# A nanobody against a Flavobacteriaceae DUF4369 protein

The starting design is a 114-residue nanobody, modelled with its CDR loops and one framework face against a DUF4369 domain-containing protein from Flavobacteriaceae.

Target: MKKLLLVIACAATVWACNDKKTTGNTRITGEIQGLKQGTLYIQQLKDSTLVTLDSIVLKGKSTFETSFDLKEPEVLFLGLNRGTSQSLDNFILFFAEPGQLTINSSLDNFSGGATVTGSKNQELYSKYLKTKTVYTHKQTDLIKDIILAQKNDQLAKADSLENVLNRSIRMNYLNAVNFVLKNNKNEVAPYITLTDIVPVNEKYLDTIYGNFPPEVAQSKYGKILKEYLELVKKQ

Starting binder: QVQLQESGGGLVQAGGSLRLSCAASGSISSSNLMGWYRQAPGKQREFVAISFAGRTYYAGSVKGRFTISRDNAKNTVYLQMNSLEPEDTAVYYCNVKIDQRFYWGQGTQVTVSA

Structure prediction before any mutation:
């Protein structure tokens, strides 16, 4: 009886030690169609530099999985190194959250063909981008027309097109402001504020920040926005 | 659809400076990520500088010497490189992210002689 109990106790401690092989609060699975050999990197912007959280070597298959610790929701990089490839299309940005994520893409369109599921912040960001893309497509066309008008010495036409361009930029800015006010309970809101609102106009920043719940204000991007607002006050 | 072209590379003596430019064929004002990477002969491409979400990030070997910036009116990304060392010799590539796509330049050679 006592000798048998000691054997059972030793077996239990062995299983507990093996549980540490799959540690981490964040798991990503997926497939990169057409990838047969290469290395995937999960990368984070931290402490004024770029750090690698994990790397995954792929040999003879296109599916991958990885796990790592993530303290809070933030944007990460999925990097690709294929060794002998001449392609420079080798990054996917995604809004990661602790939990289970799926990332799929293909070698033919690595960054542009990526799909990301399992992140609320990514879902909201993708919704925001659908409207933003309409504006950015129009702005690209306007810039082409302005350049052509300038090349042909049509200065009045170029000025008129610049006014249209400036209105489109302003409308896209207001789209960003409205989106972050409506979605102020998610970490994507201060992120969009930093990327799409701060560079354009400071008018609504105090209102946007003041409407964040504490957990969003104390998030990575919430803190960066607070630091920016404090810097602006000192000037 | 967006094309990037680097310029401003060349031969410079150690201790010198260069300013790299990366001109875009389309607007970069919507970009939330800009970067510079470099690749020395026989080595993997390495991170140099990133501007992302209100902050800048640098490789340890270039921090304090290099500065990333942009000029949206000129649709141009810059890398100011000061106190150049022979170890900075590489082809330098810029990238920008517009919507969900990364766009890369073709590279510009920087050569730093002792």
């Amino acid at each position: 009886m006592k000798k048998l109990l000691l054997v059972i106790a030793c077996a239990a401690t062995v299983w507990a030690c093996n549980d540490k092989k799959t540690t981490g609060n964040t798991r990503i699975t997926g497939e990169i169609q057409g990838l047969k050999q290469g290395t995937l990197y999960i990368q984070q912007l931290k402490d004024s530099t770029l750090v690698t959280l994990d790397s995954i070597v792929l040999k003879g298959k296109s599916t991958f999985e990885t796990s790592f610790d993530l303290k809070e929701p933030e944007v990460l990089f999925l990097g690709l190194n294929r060794g002998t490839s001449q392609s420079l299309d080798n990054f996917i940005l995604f809004f990661a959250e602790p939990g289970q994520l799926t990332i799929n893409s293909s070698l033919d369109n690595f960054s542009g063909g990526a799909t990301v599921t399992g992140s609320k912040n990514q879902e909201l960001y993708s919704k925001y981008l659908k409207t933003k893309t309409v504006y950015t497509h129009k702005q690209t066309d306007l810039i082409k027309d302005i350049i052509l008008a300038q090349k042909n010495d049509q200065l009045a036409k170029a000025d008129s097109l610049e006014n249209v361009l400036n209105r489109s930029i302003r409308m896209n800015y207001l789209n960003a402001v409205n989106f972050v006010l409506k979605n102020n309970k998610n970490e994507v809101a201060p992120y969009i504020t930093l990327t799409d609102i701060v560079p354009v106009n400071e008018k609504y920043l105090d209102t946007i920040y003041g409407n964040f719940p504490p957990e969003v204000a104390q998030s990575k991007y919430g803190k960066i926005l607070k630091e920016y607002l404090e810097l602006v006050k000192k000037q | 659809q967006v094309q990037l072209q680097e310029s401003g590379g060349g031969l410079v003596q150690a201790g010198g400076s260069l300013r790299l430019s990366c001109a875009a064929s389309g607007s970069i004002s919507s970009s939330n990520l800009m970067g510079w990477y470099r690749q020395a002969p026989g080595k993997q491409r390495e991170f140099v500088a990133i501007s992302f979400a209100g902050r800048t990030y640098y490789a340890g070997s270039v921090k304090g010497r290099f500065t990333i910036s942009r000029d949206n009116a000129k649709n141009t990304v810059y890398l100011q490189m000061n106190s150049l060392e022979p170890e900075d010799t590489a082809v330098y590539y810029c990238n920008v992210k517009i919507d969900q796509r990364f766009y890369w330049g073709q590279g510009t050679q920087v050569t730093v002689s002792a």

Every structure and effect described here comes from a computed prediction, not a measurement. Numbering runs sequentially along each chain and follows no antibody scheme.

The binder's CDR2 lies along the target's strand and loop from Leu45 to Thr49, and reaches the helices bearing Tyr191 and Glu227. Binder Leu33, Tyr37, Phe102 and Trp104 cover a hydrophobic patch formed by target Phe77, Phe91 and Leu93. Each mutant is made from the running best, initially this design.

## The CDR3 edge

If aspartate 99 is changed to asparagine, predicted binding is far poorer. Binder Asp99 hydrogen-bonds to target Thr136, whereas the mutant cannot be placed reliably on the target. Asparagine can also hydrogen-bond, so the loss of negative charge near target Lys132 may be what matters.

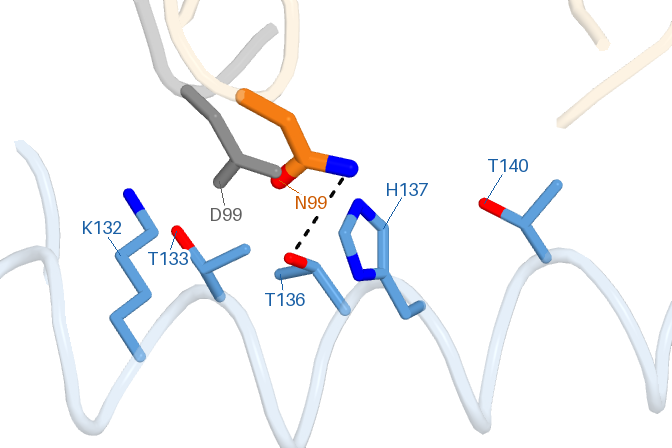
Aspartate 99 to asparagine, with the old side chain gray, the new one orange, and target residues including Lys132 and Thr136 blue. In every panel, a dashed line is a polar contact in that particular model; the description keeps to bonds found in a majority of the models.

## CDR2 between strand and helices

Versus the running best, tyrosine 57 to serine is predicted to bind far worse. Binder Tyr57 rests against target Leu45, Ser48 and Thr49, and with serine no dependable arrangement emerges. A small hydroxyl side chain probably cannot replace the ring's broad surface.

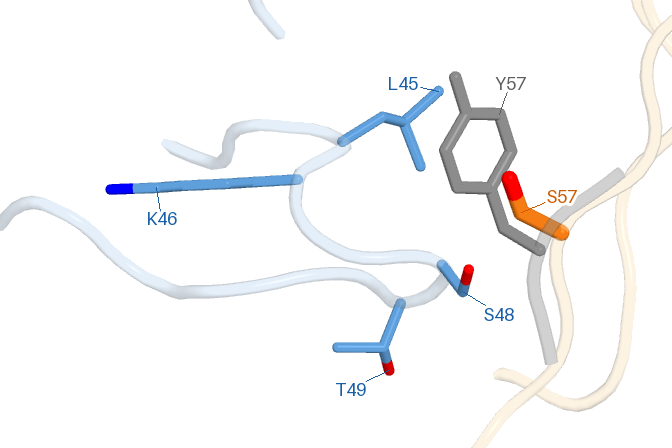
Tyrosine 57 to serine, laid onto the earlier pose beside target Leu45, Ser48 and Thr49.

The alanine 53 to proline mutant looks, in the model, like a far worse binder than the running best. Binder Ala53 touches target Tyr191, while the mutant has no well-defined docking. Proline restricts the backbone and removes its amide hydrogen, which may distort CDR2.

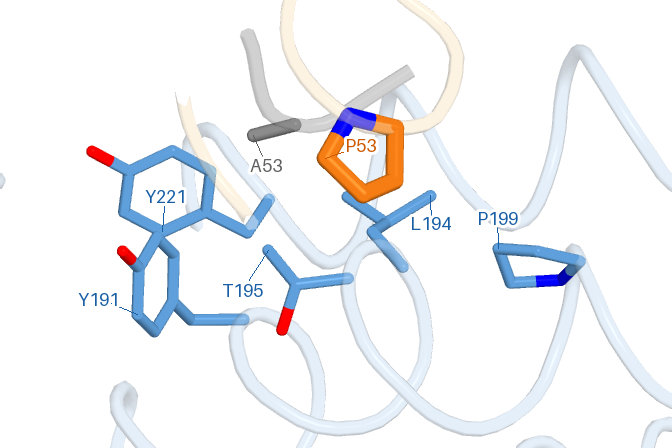
Alanine 53 to proline, laid onto the earlier pose near target Tyr191 and Leu194.

Changing tyrosine 57 to isoleucine pushes predicted binding sharply downward. The ring's fit against target Leu45, Ser48 and Thr49 gives way to an uncertain placement of the binder. Hydrophobicity alone seems insufficient, perhaps because a branched side chain cannot lie as flat.

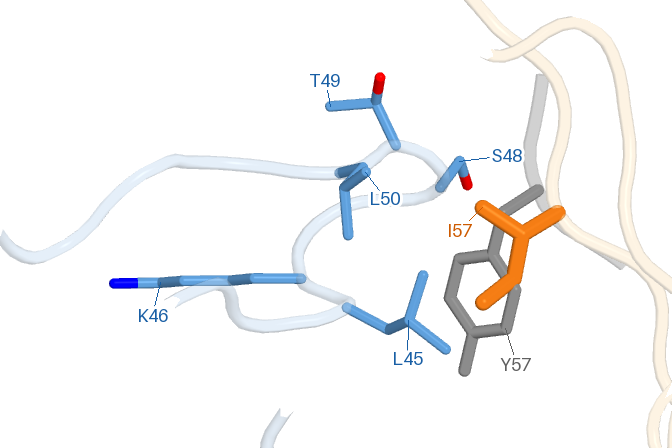
Tyrosine 57 to isoleucine, overlaid on the earlier pose beside target Leu45, Ser48 and Thr49.

Carrying phenylalanine 52 to tryptophan, the binder is expected to be weaker than the running best. Binder Phe52 nestles among target Leu45, Val75, Leu93 and Tyr191. Tryptophan keeps only Tyr191 of these and adds Tyr221, suggesting that it is too large for the original niche. Binder Leu33 also loses target Leu93, and binder Asp99 trades its bond to Thr136 for a salt bridge with Lys132.

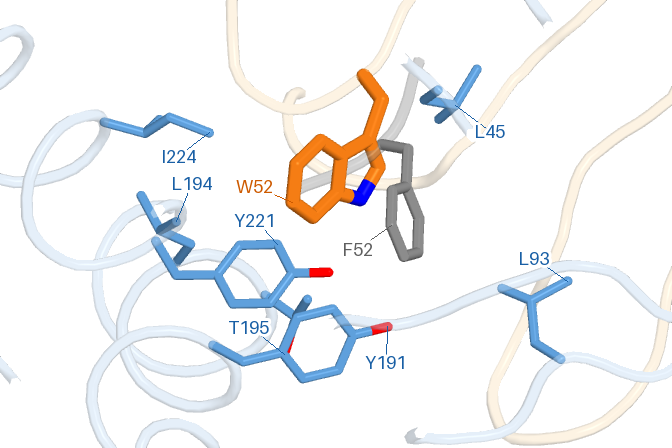
Phenylalanine 52 to tryptophan among target Leu45, Leu93, Tyr191 and Tyr221.

## The CDR1 flank

If serine 29 is changed to glycine, binding is predicted to be better. Neither residue holds a steady contact with the target, and binder Asp99 and Gln100 let go of target Thr136 and Leu129, respectively. The contacts do not explain the gain, though glycine's backbone freedom might help CDR1 settle. This mutant becomes the running best.

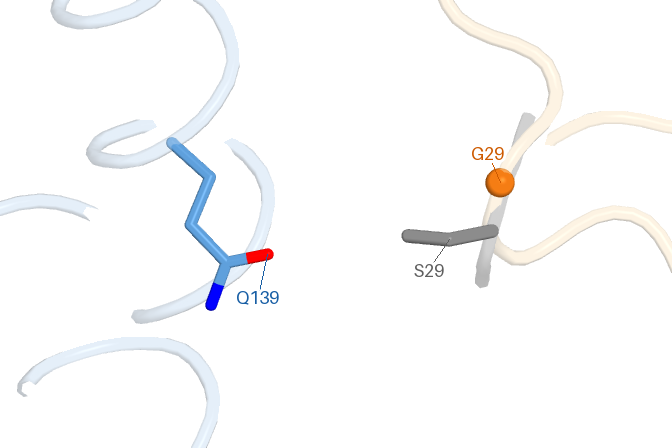
Serine 29 to glycine, with target Gln139.

## Backbone and side chains of CDR2

Versus the running best, tyrosine 58 to asparagine is predicted to bind about equally well. The backbone hydrogen bonds from binder position 58 to target Ser48 and Thr49 persist, probably because they do not need the ring. Elsewhere, binder Arg45 gains contact with target Leu88, and binder Arg101 loses its hydrogen bond to target Asn109. Tyr58 stays.

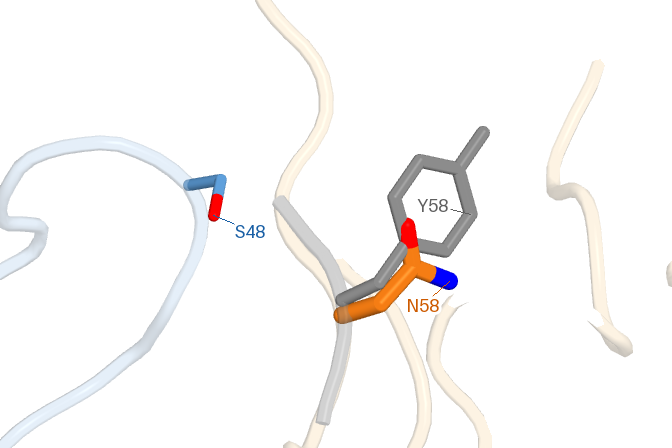
Tyrosine 58 to asparagine beside target Ser48.

The tyrosine 58 to histidine mutant looks like neither a better nor a worse binder in the prediction. The same backbone bonds to target Ser48 and Thr49 remain, again suggesting that the main chain does the work. The substitution is not kept.

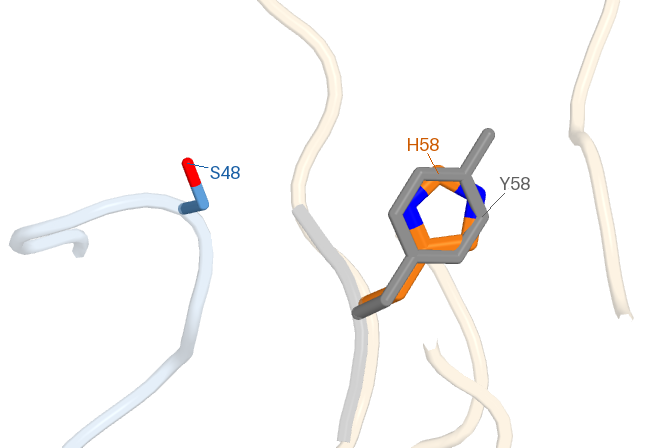
Tyrosine 58 to histidine beside target Ser48.

Changing phenylalanine 52 to tyrosine drives computed binding steeply downward. Binder Phe52 sits in a largely nonpolar niche by target Leu45, Val75, Leu93 and Tyr191, and the mutant finds no convincing position. The added hydroxyl may crowd the niche or be buried without a hydrogen-bond partner.

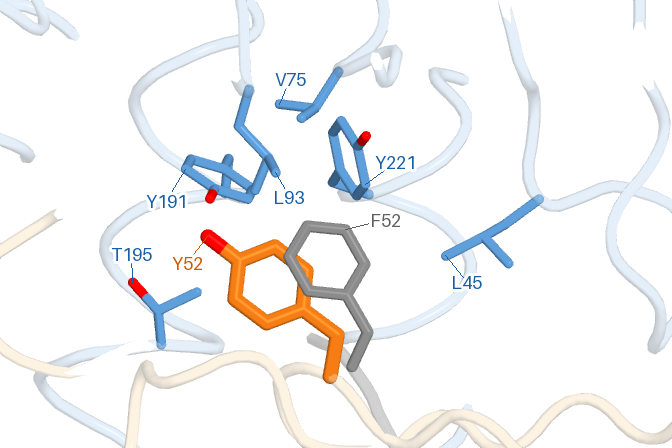
Phenylalanine 52 to tyrosine, laid onto the earlier pose among target Leu45, Val75, Leu93 and Tyr191.

Carrying threonine 56 to leucine, the binder is expected to be much like the running best. Either side chain only grazes target Ser48, so leucine probably has little to grip. Binder Arg45, Asp99 and Gln100 pick up contacts while Arg101 loses its bond to target Asn109, with no clear net effect. Thr56 stays.

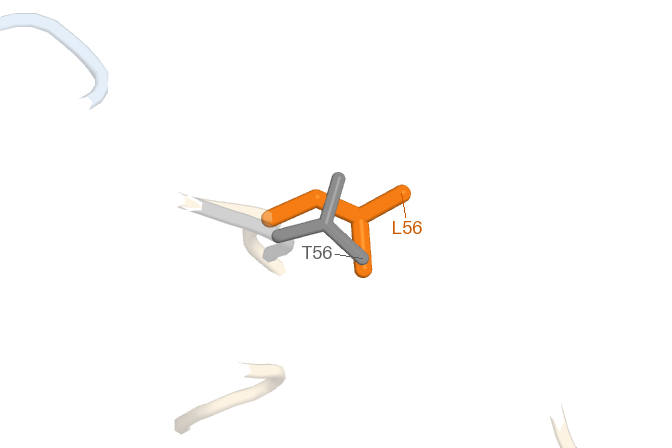
Threonine 56 to leucine, with no target residue close enough to draw.

If tyrosine 57 is changed to glutamate, modelled binding is far poorer. The ring that covers target Leu45, Ser48 and Thr49 is gone, and the docking becomes unreliable. Since small polar, branched and now charged replacements all fare badly, the missing aromatic surface is the likeliest common cause.

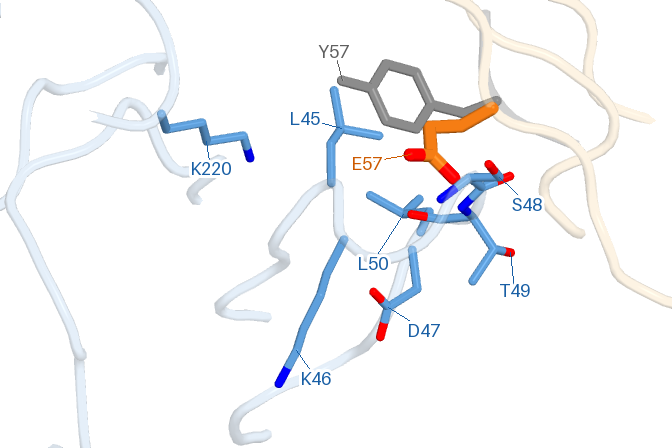
Tyrosine 57 to glutamate, overlaid on the earlier pose near target Leu45, Asp47, Ser48 and Thr49.

## CDR3 around the hydrophobic patch

Versus the running best, lysine 97 to tyrosine is predicted to bind better. Both side chains lean on target Leu93, but an uncharged ring plausibly suits that nonpolar surface more than lysine does. The wider interface shifts too. Binder Arg45 and Tyr93 gain target Leu88, binder Ala53 moves from target Tyr191 to Leu194, and binder Phe47 and Phe52 lose target Thr49 and Leu93, respectively. Tyr97 joins Gly29 in the running best.

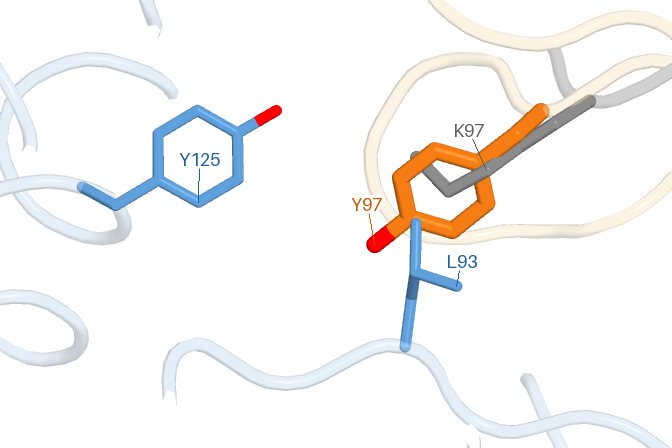
Lysine 97 to tyrosine near target Leu93 and Tyr125.

The arginine 101 to tyrosine mutant looks, as modelled, about level with the running best. Binder Arg101 lies against target Gly112, whereas tyrosine only brushes Asn109, Ser111 and Gly112. Binder Phe52 and Ala53 regain target Leu93 and Tyr191, while binder Tyr93 and Gln100 lose target Leu88 and Ser126. These shifts may cancel, and Arg101 stays.

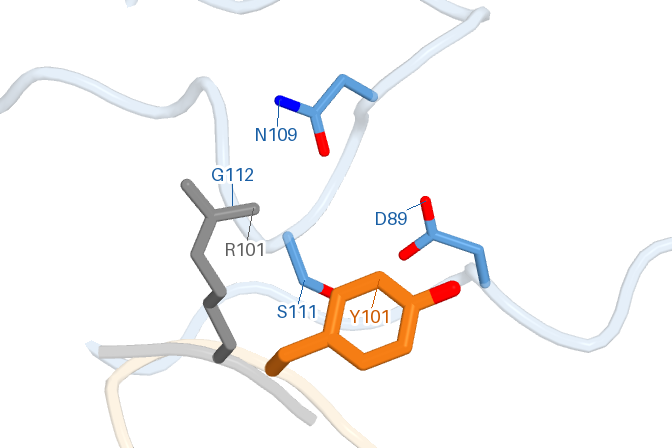
Arginine 101 to tyrosine beside target Asn109, Ser111 and Gly112.

## CDR1 and CDR2 at the target's helices

Changing serine 30 to leucine moves predicted binding essentially nowhere. Binder Ser30 only skims target Thr195 and Asp196, and leucine makes no lasting contact, which suggests a peripheral position. Binder Arg101 recovers its bond to target Asn109, while binder Tyr93 and Gln100 lose target Leu88 and Ser126. The substitution is not kept.

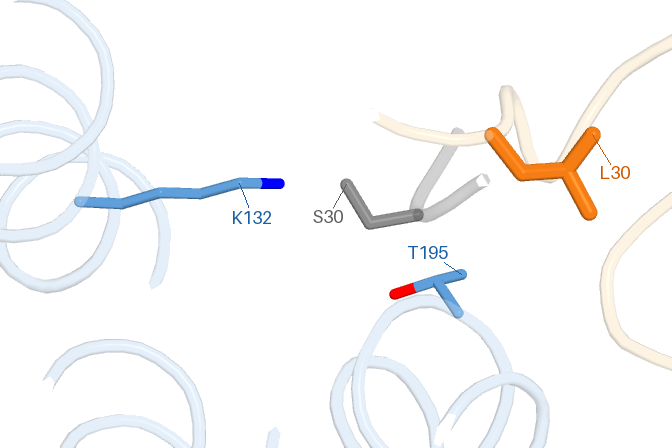
Serine 30 to leucine, with target Lys132 and Thr195.

Carrying alanine 53 to leucine, the binder is expected to be stronger than the running best. Binder Ala53 reaches only target Leu194, whereas leucine spans Tyr191, Leu194 and Tyr221. It probably fills a hydrophobic hollow without constraining the backbone as proline would. Binder Gln100 loses its hydrogen bond to target Ser126, and Leu53 is carried forward.

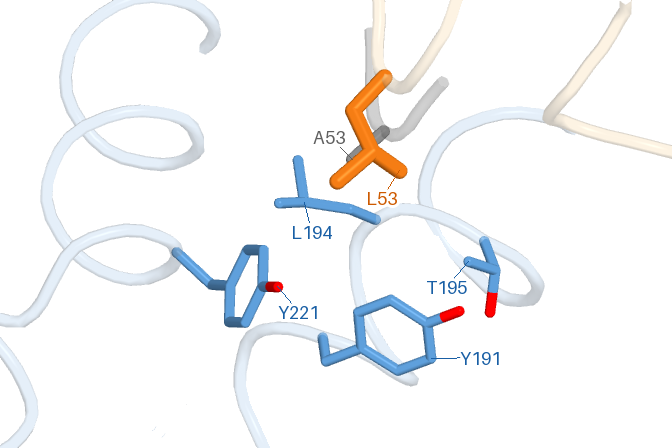
Alanine 53 to leucine among target Tyr191, Leu194 and Tyr221.

## The whole interface

The best design overall combines serine 29 to glycine, lysine 97 to tyrosine and alanine 53 to leucine. It is predicted to bind far better than the start, with a confidently modelled interface.

Final binder: QVQLQESGGGLVQAGGSLRLSCAASGSIGSSNLMGWYRQAPGKQREFVAISFLGRTYYAGSVKGRFTISRDNAKNTVYLQMNSLEPEDTAVYYCNVYIDQRFYWGQGTQVTVSA

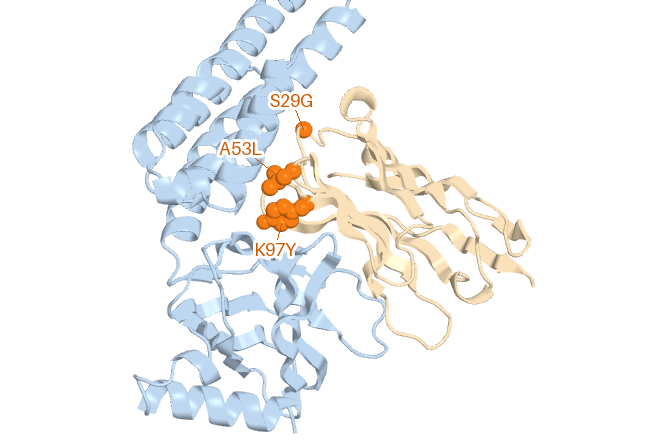
The final complex, with the target pale blue, the binder pale orange, and side chains that differ from the start as orange spheres.

The predictions favor broad nonpolar coverage of target Phe77, Phe91 and Leu93, supplied by binder Leu33, Tyr37, Tyr97, Phe102 and Trp104. Of these positions only 97 is varied, and it prefers tyrosine to lysine. The salt bridge from binder Arg55 to target Glu227 is also present at the end, but untested.

In CDR2, they favor phenylalanine at 52, leucine at 53 against the helices, and tyrosine at 57 over the target's strand and loop. Position 58 supplies backbone hydrogen bonds and accepts different side chains. Elsewhere in the binder, glycine is preferred at 29 for unclear reasons, and the substitutions tried at 30, 56 and 101 make little difference.

The changes to avoid, according to the predictions, are a larger or more polar ring at 52, proline at 53, loss of the ring at 57, and asparagine in place of aspartate at 99.